Reading side-chain edits at an antibody interface

A surface that mixes greasy, polar and charged groups poses a chemical problem: a binder must cover the nonpolar patches without stranding the hydrogen-bonding groups between them. Here that surface is a largely helical stretch, with an adjoining strand, of a stress-response A/B barrel domain-containing protein from Serpula lacrymans var. lacrymans. The binder is an antibody Fv. All structures and binding outcomes here come from computational prediction, not measurement.

Target: MTIHHIVLYKLLPEATEENLESIKNEVRLLGVKIPQIKEVKVGHSIFNPLGQGFDDGVIFVFDNEDDLNAYRVHEAHISYQQFSGPYLKDKLIFDIEVDD

Starting design: VH: DVQLQESGPSLVKPSQTLSLTCSVTGDSITSGFWSWIRKFPGNRLEYMGYVNYNGFTLYNPSLKSRISITRDTSKNQYYLDLNSVTTEDTATYYCANLAKGYWGQGTLVTVSA VL: DIVLTQSPATLSVTPGNSVSLSCRASQSIDLSLHWYQQKSHESPRLLIKYASSLESGIPSRFSGSGSGTDFTLSINSVETEDFGMYFCQQNFLGPPTFGGGTKLEIK

Here is the predicted structure of the unmutated complex.
């Protein structure tokens, strides 16, 4: 059983392609900085006509909810939110438990 | 232990540039995000902006082109320049790293003729 | 920008009693709400991270709860050192923003 922490985001009009790549790089670094993250999945949005206006997303995998909570309060995650928040118009966070 | 210390003038005349220095000891400014925050009379806090580990800056849109945050990694210092100040810029200015919970002591800057 | 509205503006309490302070966000900020204490002539001190995680070195009489738009800081058995200003802060979307504060004072 693992927890899949799904984060979708809408970029502000001011956000550039360079800003988006910086966000993705910071997300990859979270996977390195925070030992509780089992896996981070970062890619590129494909054509999403049913995506309700979300521009891109990322998936974090955790072994359990305690590890997810440790990630939430980790200083690297909070620093990342301070970095990324100003480029974002909206976020959707949806967590699921997966049988694996 | 990490310490942040603001320094600069306590009095600035209207239309001038307010310039402050944050000196950081115990941590490197090439690690994380280093911010300026001000507290107005009446206790309202305003986030002004940051400089990050790569030297990228981000500014609160309310300050637009008046604000500049720079750094000197060899001195482990970062700086605030706020142009064209008015009496409404009178505040206590803090340097901070919000994610780590570090704040300087704050320095009161008064803008008056 | 996300507006954080704190209430009450002032809360008078006798030491030994318990209190709750409210912070409301203008839109959902999930759990990305942090609480600070600021005593007179001091810098802010981080109390609670991510709605409910107590910062190291902070007394266990402090606790946080809530999610989405409604958040609460609770202080069980207020001590004399607890009087001062309390601010909430969000970093979910846009620039970080702060609430207007609640002054906790002796009754």
């Amino acid at each position: 059983m693992t927890i899949h922490h799904i984060v979708l985001y809408k970029l502000l009009p001011e956000a550039t392609e360079e800003n988006l790549e910086s966000i993705k790089n910071e997300v990859r670094l979270l996977g390195v900085k925070i030992p509780q993250i089992k896996e981070v999945k970062v890619g590129h949005s494909i054509f999403n006509p049913l995506g309700q206006g979300f521009d891109d997303g990322v998936i974090f995998v955790f072994d359990n909810e305690d590890d997810l909570n440790a990630y939430r309060v980790h200083e690297a995650h909070i620093s990342y939110q301070q970095f990324s928040g100003p480029y974002l118009k909206d976020k959707l966070i949806f967590d699921i438990e997966v049988d694996d | 232990d990490v310490q942040l210390q603001e320094s600069g003038p306590s009095l600035v005349k209207p239309s001038q540039t307010l310039s402050l220095t944050c000196s950081v000891t115990g941590d490197s400014i090439t690690s994380g995000f280093w911010s300026w925050i001000r507290k107005f009379p009446g206790n309202r806090l305003e986030y002004m902006g940051y400089v990050n580990y790569n030297g990228f800056t981000l500014y609160n849109p309310s300050l637009k082109s008046r604000i500049s945050i720079t750094r000197d990694t060899s001195k482990n210092q970062y700086y605030l320049d706020l142009n064209s100040v008015t009496t409404e810029d009178t505040a206590t200015y803090y340097c901070a790293n919000l994610a780590k919970g570090y704040w300087g002591q704050g320095t009161l800057v008064t803008v008056s003729a | 920008d996300i507006v954080l509205t704190q209430s009450p503006a002032t809360l008078s309490v006798t030491p030994g009693n318990s209190v709750s302070l409210s912070c409301r966000a203008s839109q959902s900020i999930d759990l990305s709400l942090h609480w600070y204490q600021q005593k007179s002539h001091e810098s802010p001190r981080l109390l609670i991270k991510y709605a409910s995680s107590l910062e190291s070195g902070i007394p266990s009489r402090f606790s946080g709860s809530g999610s989405g738009t409604d958040f609460t800081l609770s202080i069980n058995s207020v001590e004399t050192e607890d009087f001062g200003m309390y601010f909430c802060q969000q970093n979910f979307l846009g620039p970080p923003t702060f609430g207007g504060g609640t002054k906790l004072e002796i009754k």

The prefixes H: and L: mark the binder's heavy and light chains, and unprefixed residues belong to the target. Numbering is sequential along each chain and follows no antibody scheme. At the outset, the heavy chain lies mainly along the helical residues from Glu75 to Tyr87, while the light chain meets Arg72, Val73, Gln81 and the strand around Lys91. Each variant is built on, and compared with, the best design so far, called the current lead.

The edit L:F92Y is predicted to loosen the binder's hold. Like the phenylalanine, the tyrosine in CDR-L3 rests against Lys91 and hydrogen-bonds to it through its own backbone. The added hydroxyl finds no target partner, and contacts fade between H:Tyr50 and Gln82 and between L:Tyr50 and His77. The starting design stays.

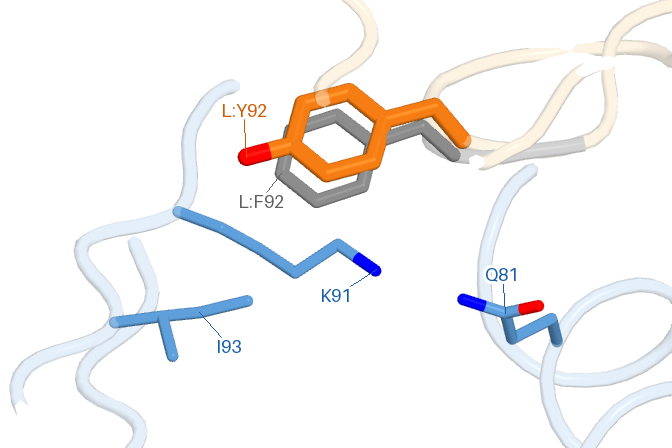
L:F92Y near Gln81, Lys91 and Ile93, with the old side chain gray, the new one orange and target residues blue. Here and below, any dashes link polar atoms that lie close in one sampled model; the discussion ignores those that don't recur across predictions.

The L:Y50L variant loses predicted strength against the current lead. The CDR-L2 tyrosine spreads across Arg72, Val73 and His77, whereas leucine leaves the model unable to place the binder reliably. There are no new contacts to interpret, but a branched aliphatic group may be a poor substitute for a broad ring.

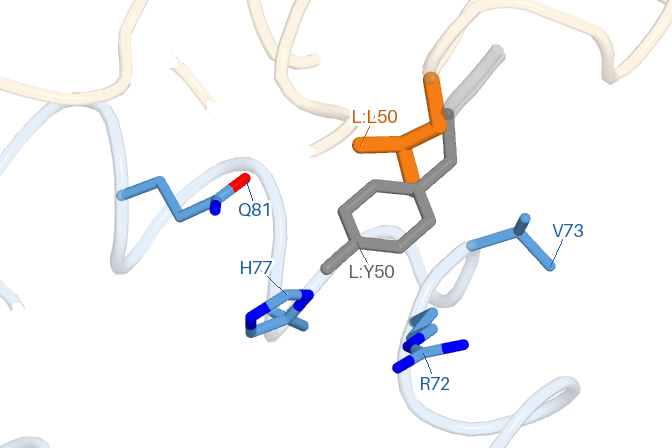
L:Y50L with Arg72, Val73, His77 and Gln81.

When H:F56Y is modelled, the complex is essentially unaffected. This CDR-H2 phenylalanine only grazes Ser22, and tyrosine makes no lasting contact, so the position appears peripheral. The edit is not kept.

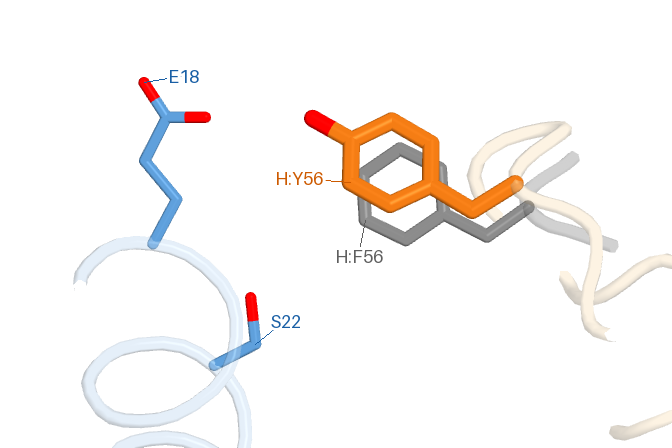
H:F56Y with Glu18 and Ser22.

Given H:L58Q, the binder is expected to bind better. Glutamine lies against Pro86 and Tyr87 in place of the CDR-H2 leucine, while the framework residue H:Tyr47 loses its hydrogen bond to Gln82. These contacts do not explain the gain. The variant becomes the current lead.

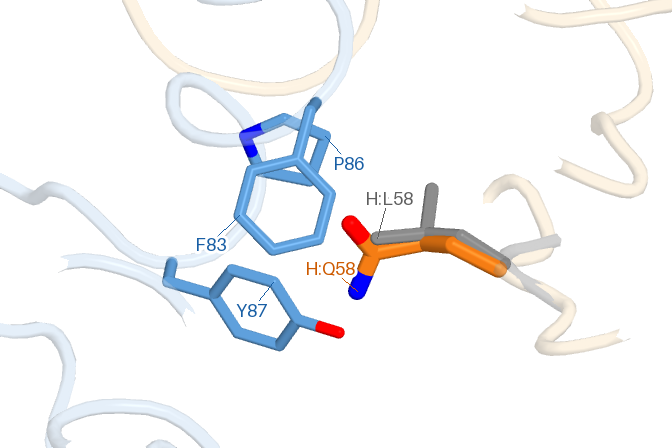
H:L58Q with Phe83, Pro86 and Tyr87.

For H:Y50W, the prediction is enhanced binding. The CDR-H2 tyrosine leans on Phe83 and hydrogen-bonds to its backbone. Tryptophan keeps the nonpolar contact, and H:Gln58 takes over the backbone bond. The larger ring plausibly covers Phe83 better while its neighbor meets the polar need. The edit is carried forward.

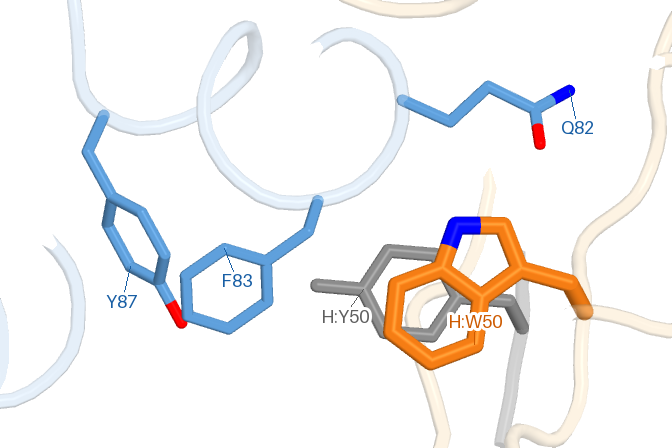
H:Y50W with Gln82, Phe83 and Tyr87.

Against the current lead, L:L93V ranks about equally for predicted binding. Valine in CDR-L3 touches the same stretch as leucine, Leu88 through Lys91, so the shorter side chain seems sufficient. L:Asn91 gains a hydrogen bond to Gln81, while L:Phe92 slips off Ile93. The current lead stands.

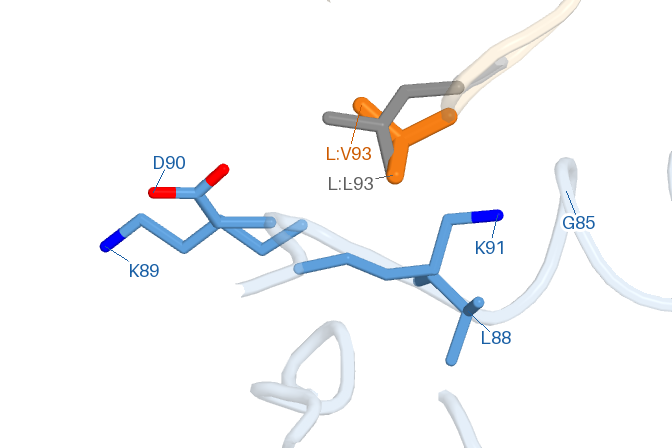
L:L93V with Gly85, Leu88, Lys89, Asp90 and Lys91.

With L:Y50N, the modelled hold is looser. Asparagine still reaches Arg72 and Val73 but misses His77. Since leucine also fares worse, neither a smaller polar group nor a nonpolar one seems to replace the reach of the tyrosine, which stays.

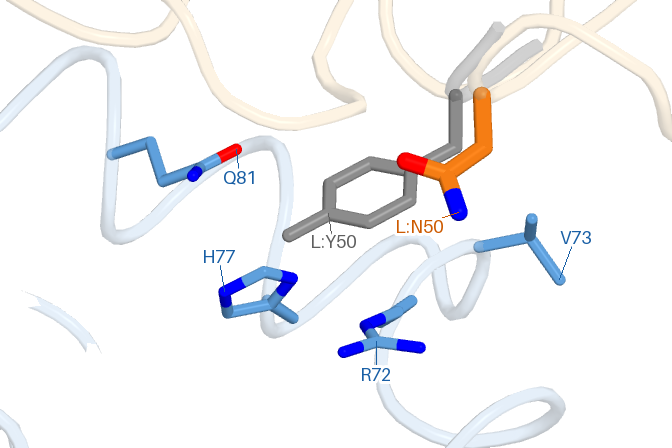
L:Y50N with Arg72, Val73, His77 and Gln81.

The H:F33Y + L:L93G variant loses strength in the prediction and is set aside. In CDR-H1, tyrosine preserves the phenylalanine's contacts with Ser79 and Phe83. Glycine gives up the leucine's spread along Leu88 through Lys91 and merely brushes Gly85 and Leu88. L:Phe92 leaves Ile93, though L:Gln27 gains a hydrogen bond to Asp90. The lost side chain is a suspect, but this pair alone cannot assign blame.

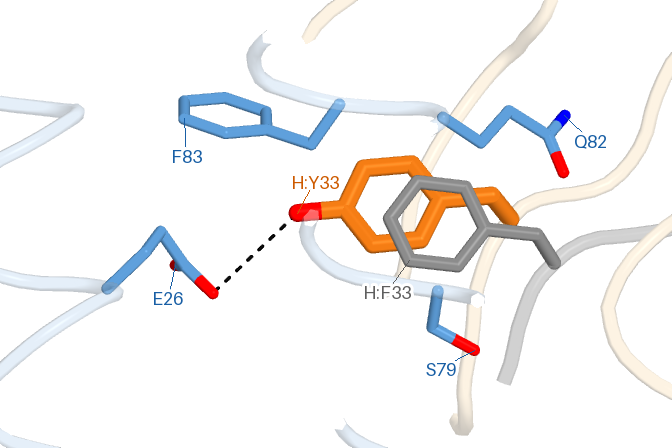
H:F33Y with Glu26, Ser79, Gln82 and Phe83.

Modelling H:F33T + L:S32L destabilizes the complex greatly. Threonine hydrogen-bonds to Ser79 but abandons Phe83. In CDR-L1, leucine touches Gln81 without being able to replace the serine's hydrogen bond. H:Trp50 and H:Asn52 gain contacts, but H:Gln58 loses its bond to the Phe83 backbone and L:Phe92 leaves Ile93. Either edit could be costly, and neither is kept.

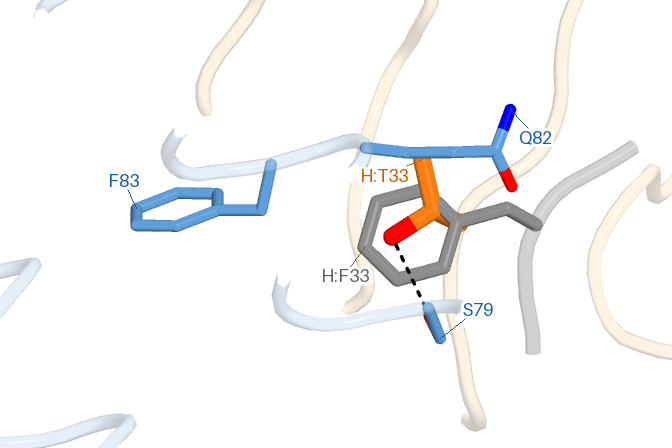
H:F33T with Ser79, Gln82 and Phe83.

Given L:L31I, the binder is predicted to bind worse. Both isomers rest against Arg72 from CDR-L1. L:Tyr50 gains contact with Gln81, while H:Gln58 loses a hydrogen bond it makes to Tyr87 in the current lead. Branching closer to the backbone may shift the fit, but the contacts offer no clear cause. Leucine stays.

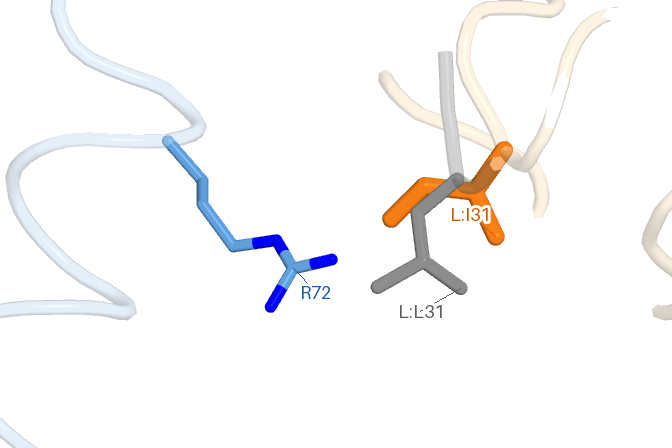
L:L31I beside Arg72.

For H:Y53D + H:Q58R, the computed call is reduced binding. The CDR-H2 tyrosine hydrogen-bonds to Glu26, whereas aspartate, shorter and like-charged, holds no contact. Arginine lies against Pro86 and Tyr87 and bonds to the Pro86 backbone, but lacks the glutamine's bonds to the Phe83 backbone and Tyr87. Both edits remove hydrogen bonds, so their costs cannot be separated. Both are dropped.

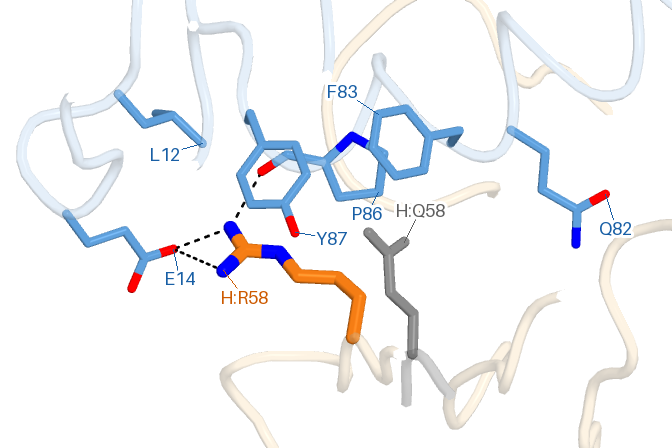
H:Q58R with Gln82, Phe83, Pro86 and Tyr87.

Compared with the current lead, L:F92D ranks lower for predicted binding. Aspartate forms a salt bridge with Lys91 but forfeits the backbone hydrogen bond and the ring's contacts with Lys91 and Ile93. An exposed charge pair competes with water and may not repay that loss. Together with the tyrosine result, this suggests a preference for a plain nonpolar ring, which is retained.

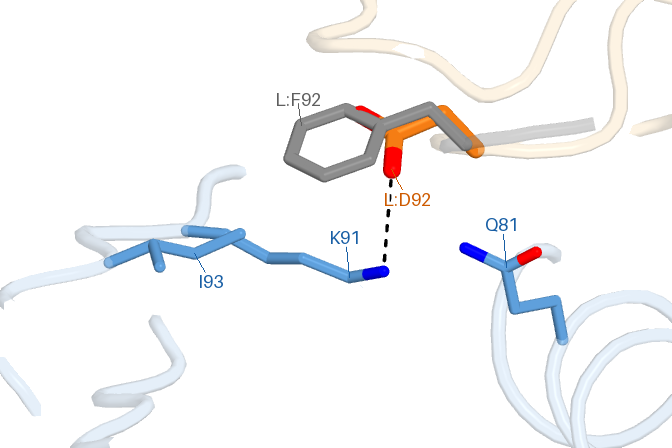
L:F92D with Gln81, Lys91 and Ile93.

The edit H:F33Y, on its own, tightens the predicted hold and joins the current lead. The ring still meets Ser79 and Phe83, and H:Gln58 loses its bond to Tyr87, so the contacts leave the gain unexplained. The result does clarify the earlier pairing with L:L93G, made on the same background: the glycine is the likely liability there.

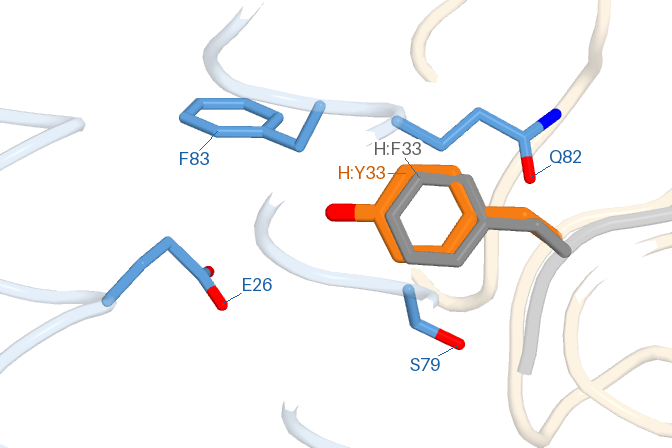
H:F33Y with Glu26, Ser79, Gln82 and Phe83.

The H:Q58A variant is computed to lose strength. Glutamine bonds to the Phe83 backbone and rests on Pro86, while alanine scarcely reaches Pro86. H:Tyr33 and H:Tyr53 gain contacts with Glu26 and H:Trp50 bonds to the Gln82 backbone, but L:Asp30 leaves Ile93. The position seems to need the glutamine's combination of length and a neutral amide, so it stays.

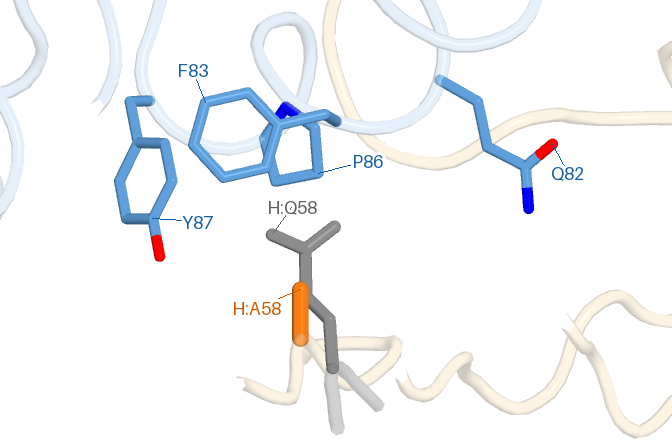
H:Q58A with Gln82, Phe83, Pro86 and Tyr87.

When L:L93V is modelled on the updated lead, the complex is about as stable as before. Valine again spans Leu88 through Lys91. H:Gln58, L:Gln27 and L:Asn91 gain contacts, while H:Ser35 and H:Trp50 lose theirs with Gln82 and L:Phe92 leaves Ile93. Contacts can evidently reshuffle with little net effect, and the current lead is unchanged.

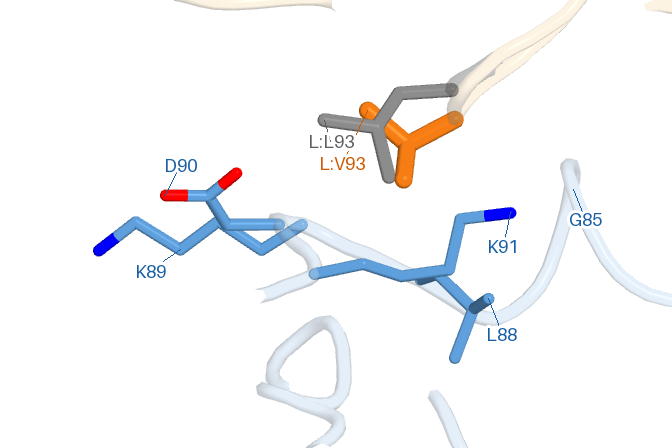
L:L93V with Gly85, Leu88, Lys89, Asp90 and Lys91.

Given L:L93V + L:P96I, the binder is expected to bind better. Valine keeps the leucine's partners, and isoleucine in CDR-L3 settles against Gln82, which proline only skims. H:Trp50 bonds to the Gln82 backbone and H:Gln58 engages Tyr87, while L:Phe92 leaves Ile93. Because valine alone is neutral on this background, isoleucine probably supplies the gain by filling space beside Gln82. Both edits are carried forward.

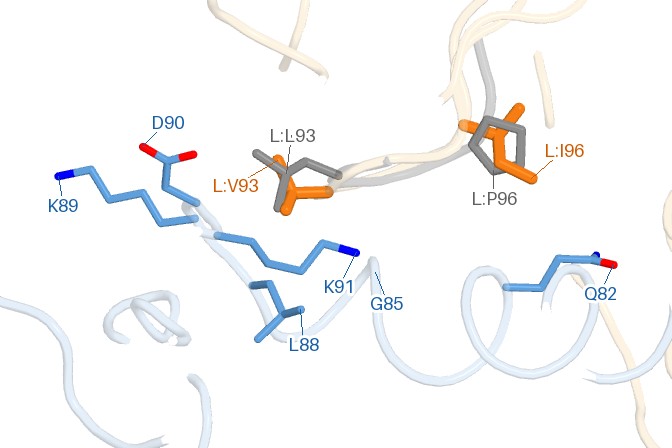
L:L93V + L:P96I with Gln82, Gly85 and Leu88 through Lys91.

For H:F56D + L:K49R, the prediction is enhanced binding. Neither phenylalanine nor aspartate makes a lasting target contact. In the light-chain framework, lysine touches Val73 and hydrogen-bonds to its backbone, whereas arginine lies against Ile78. That shift may help, as may the added negative charge, but neither edit is tested alone. The pair enters the current lead.

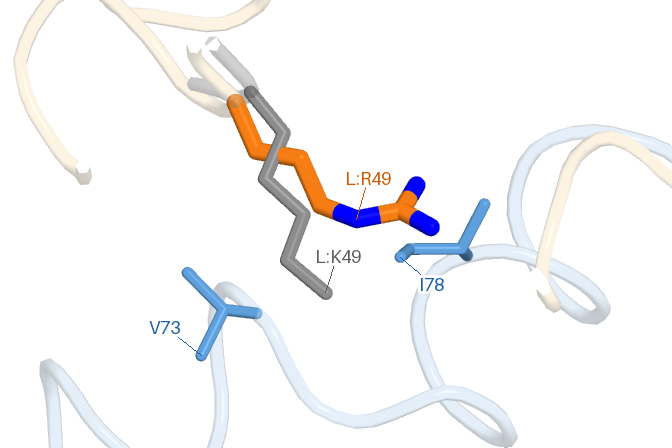
L:K49R with Val73 and Ile78.

Against the current lead, L:S32K ranks far lower for predicted binding. Serine hydrogen-bonds to Gln81, and with lysine the model finds no trustworthy placement for the binder. A long, charged side chain probably does not fit here. The large loss in the pair containing L:S32L is consistent with a need for something small, and serine stays.

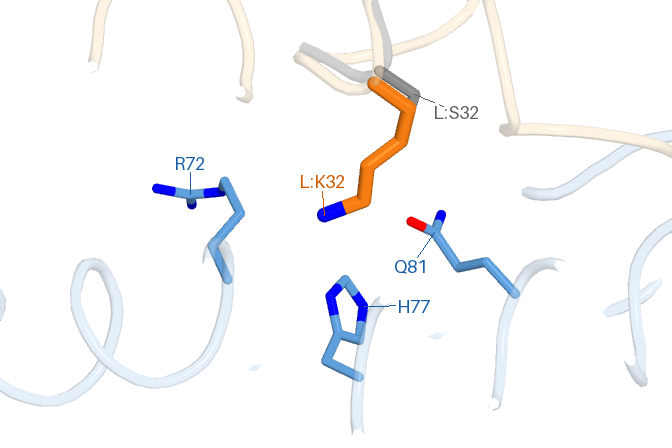
L:S32K laid onto the earlier design's pose, with Arg72, His77 and Gln81.

The best design overall carries H:F33Y + H:Y50W + H:F56D + H:L58Q + L:K49R + L:L93V + L:P96I. Its predicted binding is far better than that of the starting design, and its interface is modelled with confidence.

Final design: VH: DVQLQESGPSLVKPSQTLSLTCSVTGDSITSGYWSWIRKFPGNRLEYMGWVNYNGDTQYNPSLKSRISITRDTSKNQYYLDLNSVTTEDTATYYCANLAKGYWGQGTLVTVSA VL: DIVLTQSPATLSVTPGNSVSLSCRASQSIDLSLHWYQQKSHESPRLLIRYASSLESGIPSRFSGSGSGTDFTLSINSVETEDFGMYFCQQNFVGPITFGGGTKLEIK

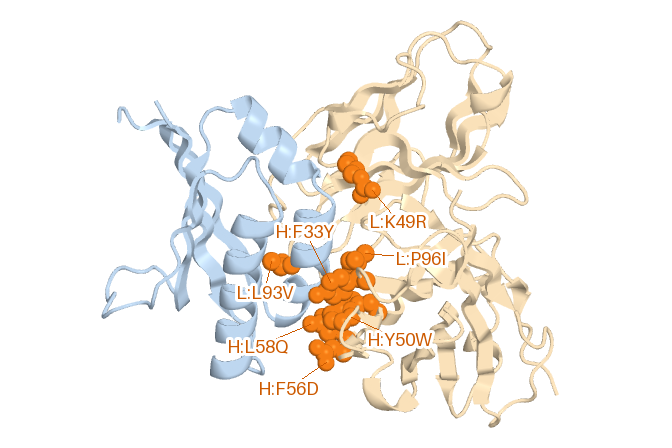
The final complex, with the target pale blue, the binder pale orange and side chains that differ from the start as orange spheres.

On this target, the predictions favor aromatic cover for Phe83, supplied by H:Tyr33 and H:Trp50, with H:Gln58 nearby to bond to the Phe83 backbone and Tyr87. Gln82 takes hydrogen bonds from H:Ser35 and H:Tyr47 and nonpolar contact from L:Ile96, while H:Tyr53 reaches Glu26. Around Arg72, His77 and Gln81, they favor the broad ring of L:Tyr50, the small hydroxyl-bearing L:Ser32, and leucine over isoleucine at L:31. Along the strand, they favor phenylalanine at L:92 and valine or leucine at L:93.

The predictions argue against shrinking L:Tyr50 or H:Gln58, stripping L:93 to glycine, putting a long side chain at L:32, or making L:Phe92 more polar, even to gain a salt bridge. They favor a binder that keeps its nonpolar contacts broad and places hydrogen-bonding groups where the target has a partner within reach.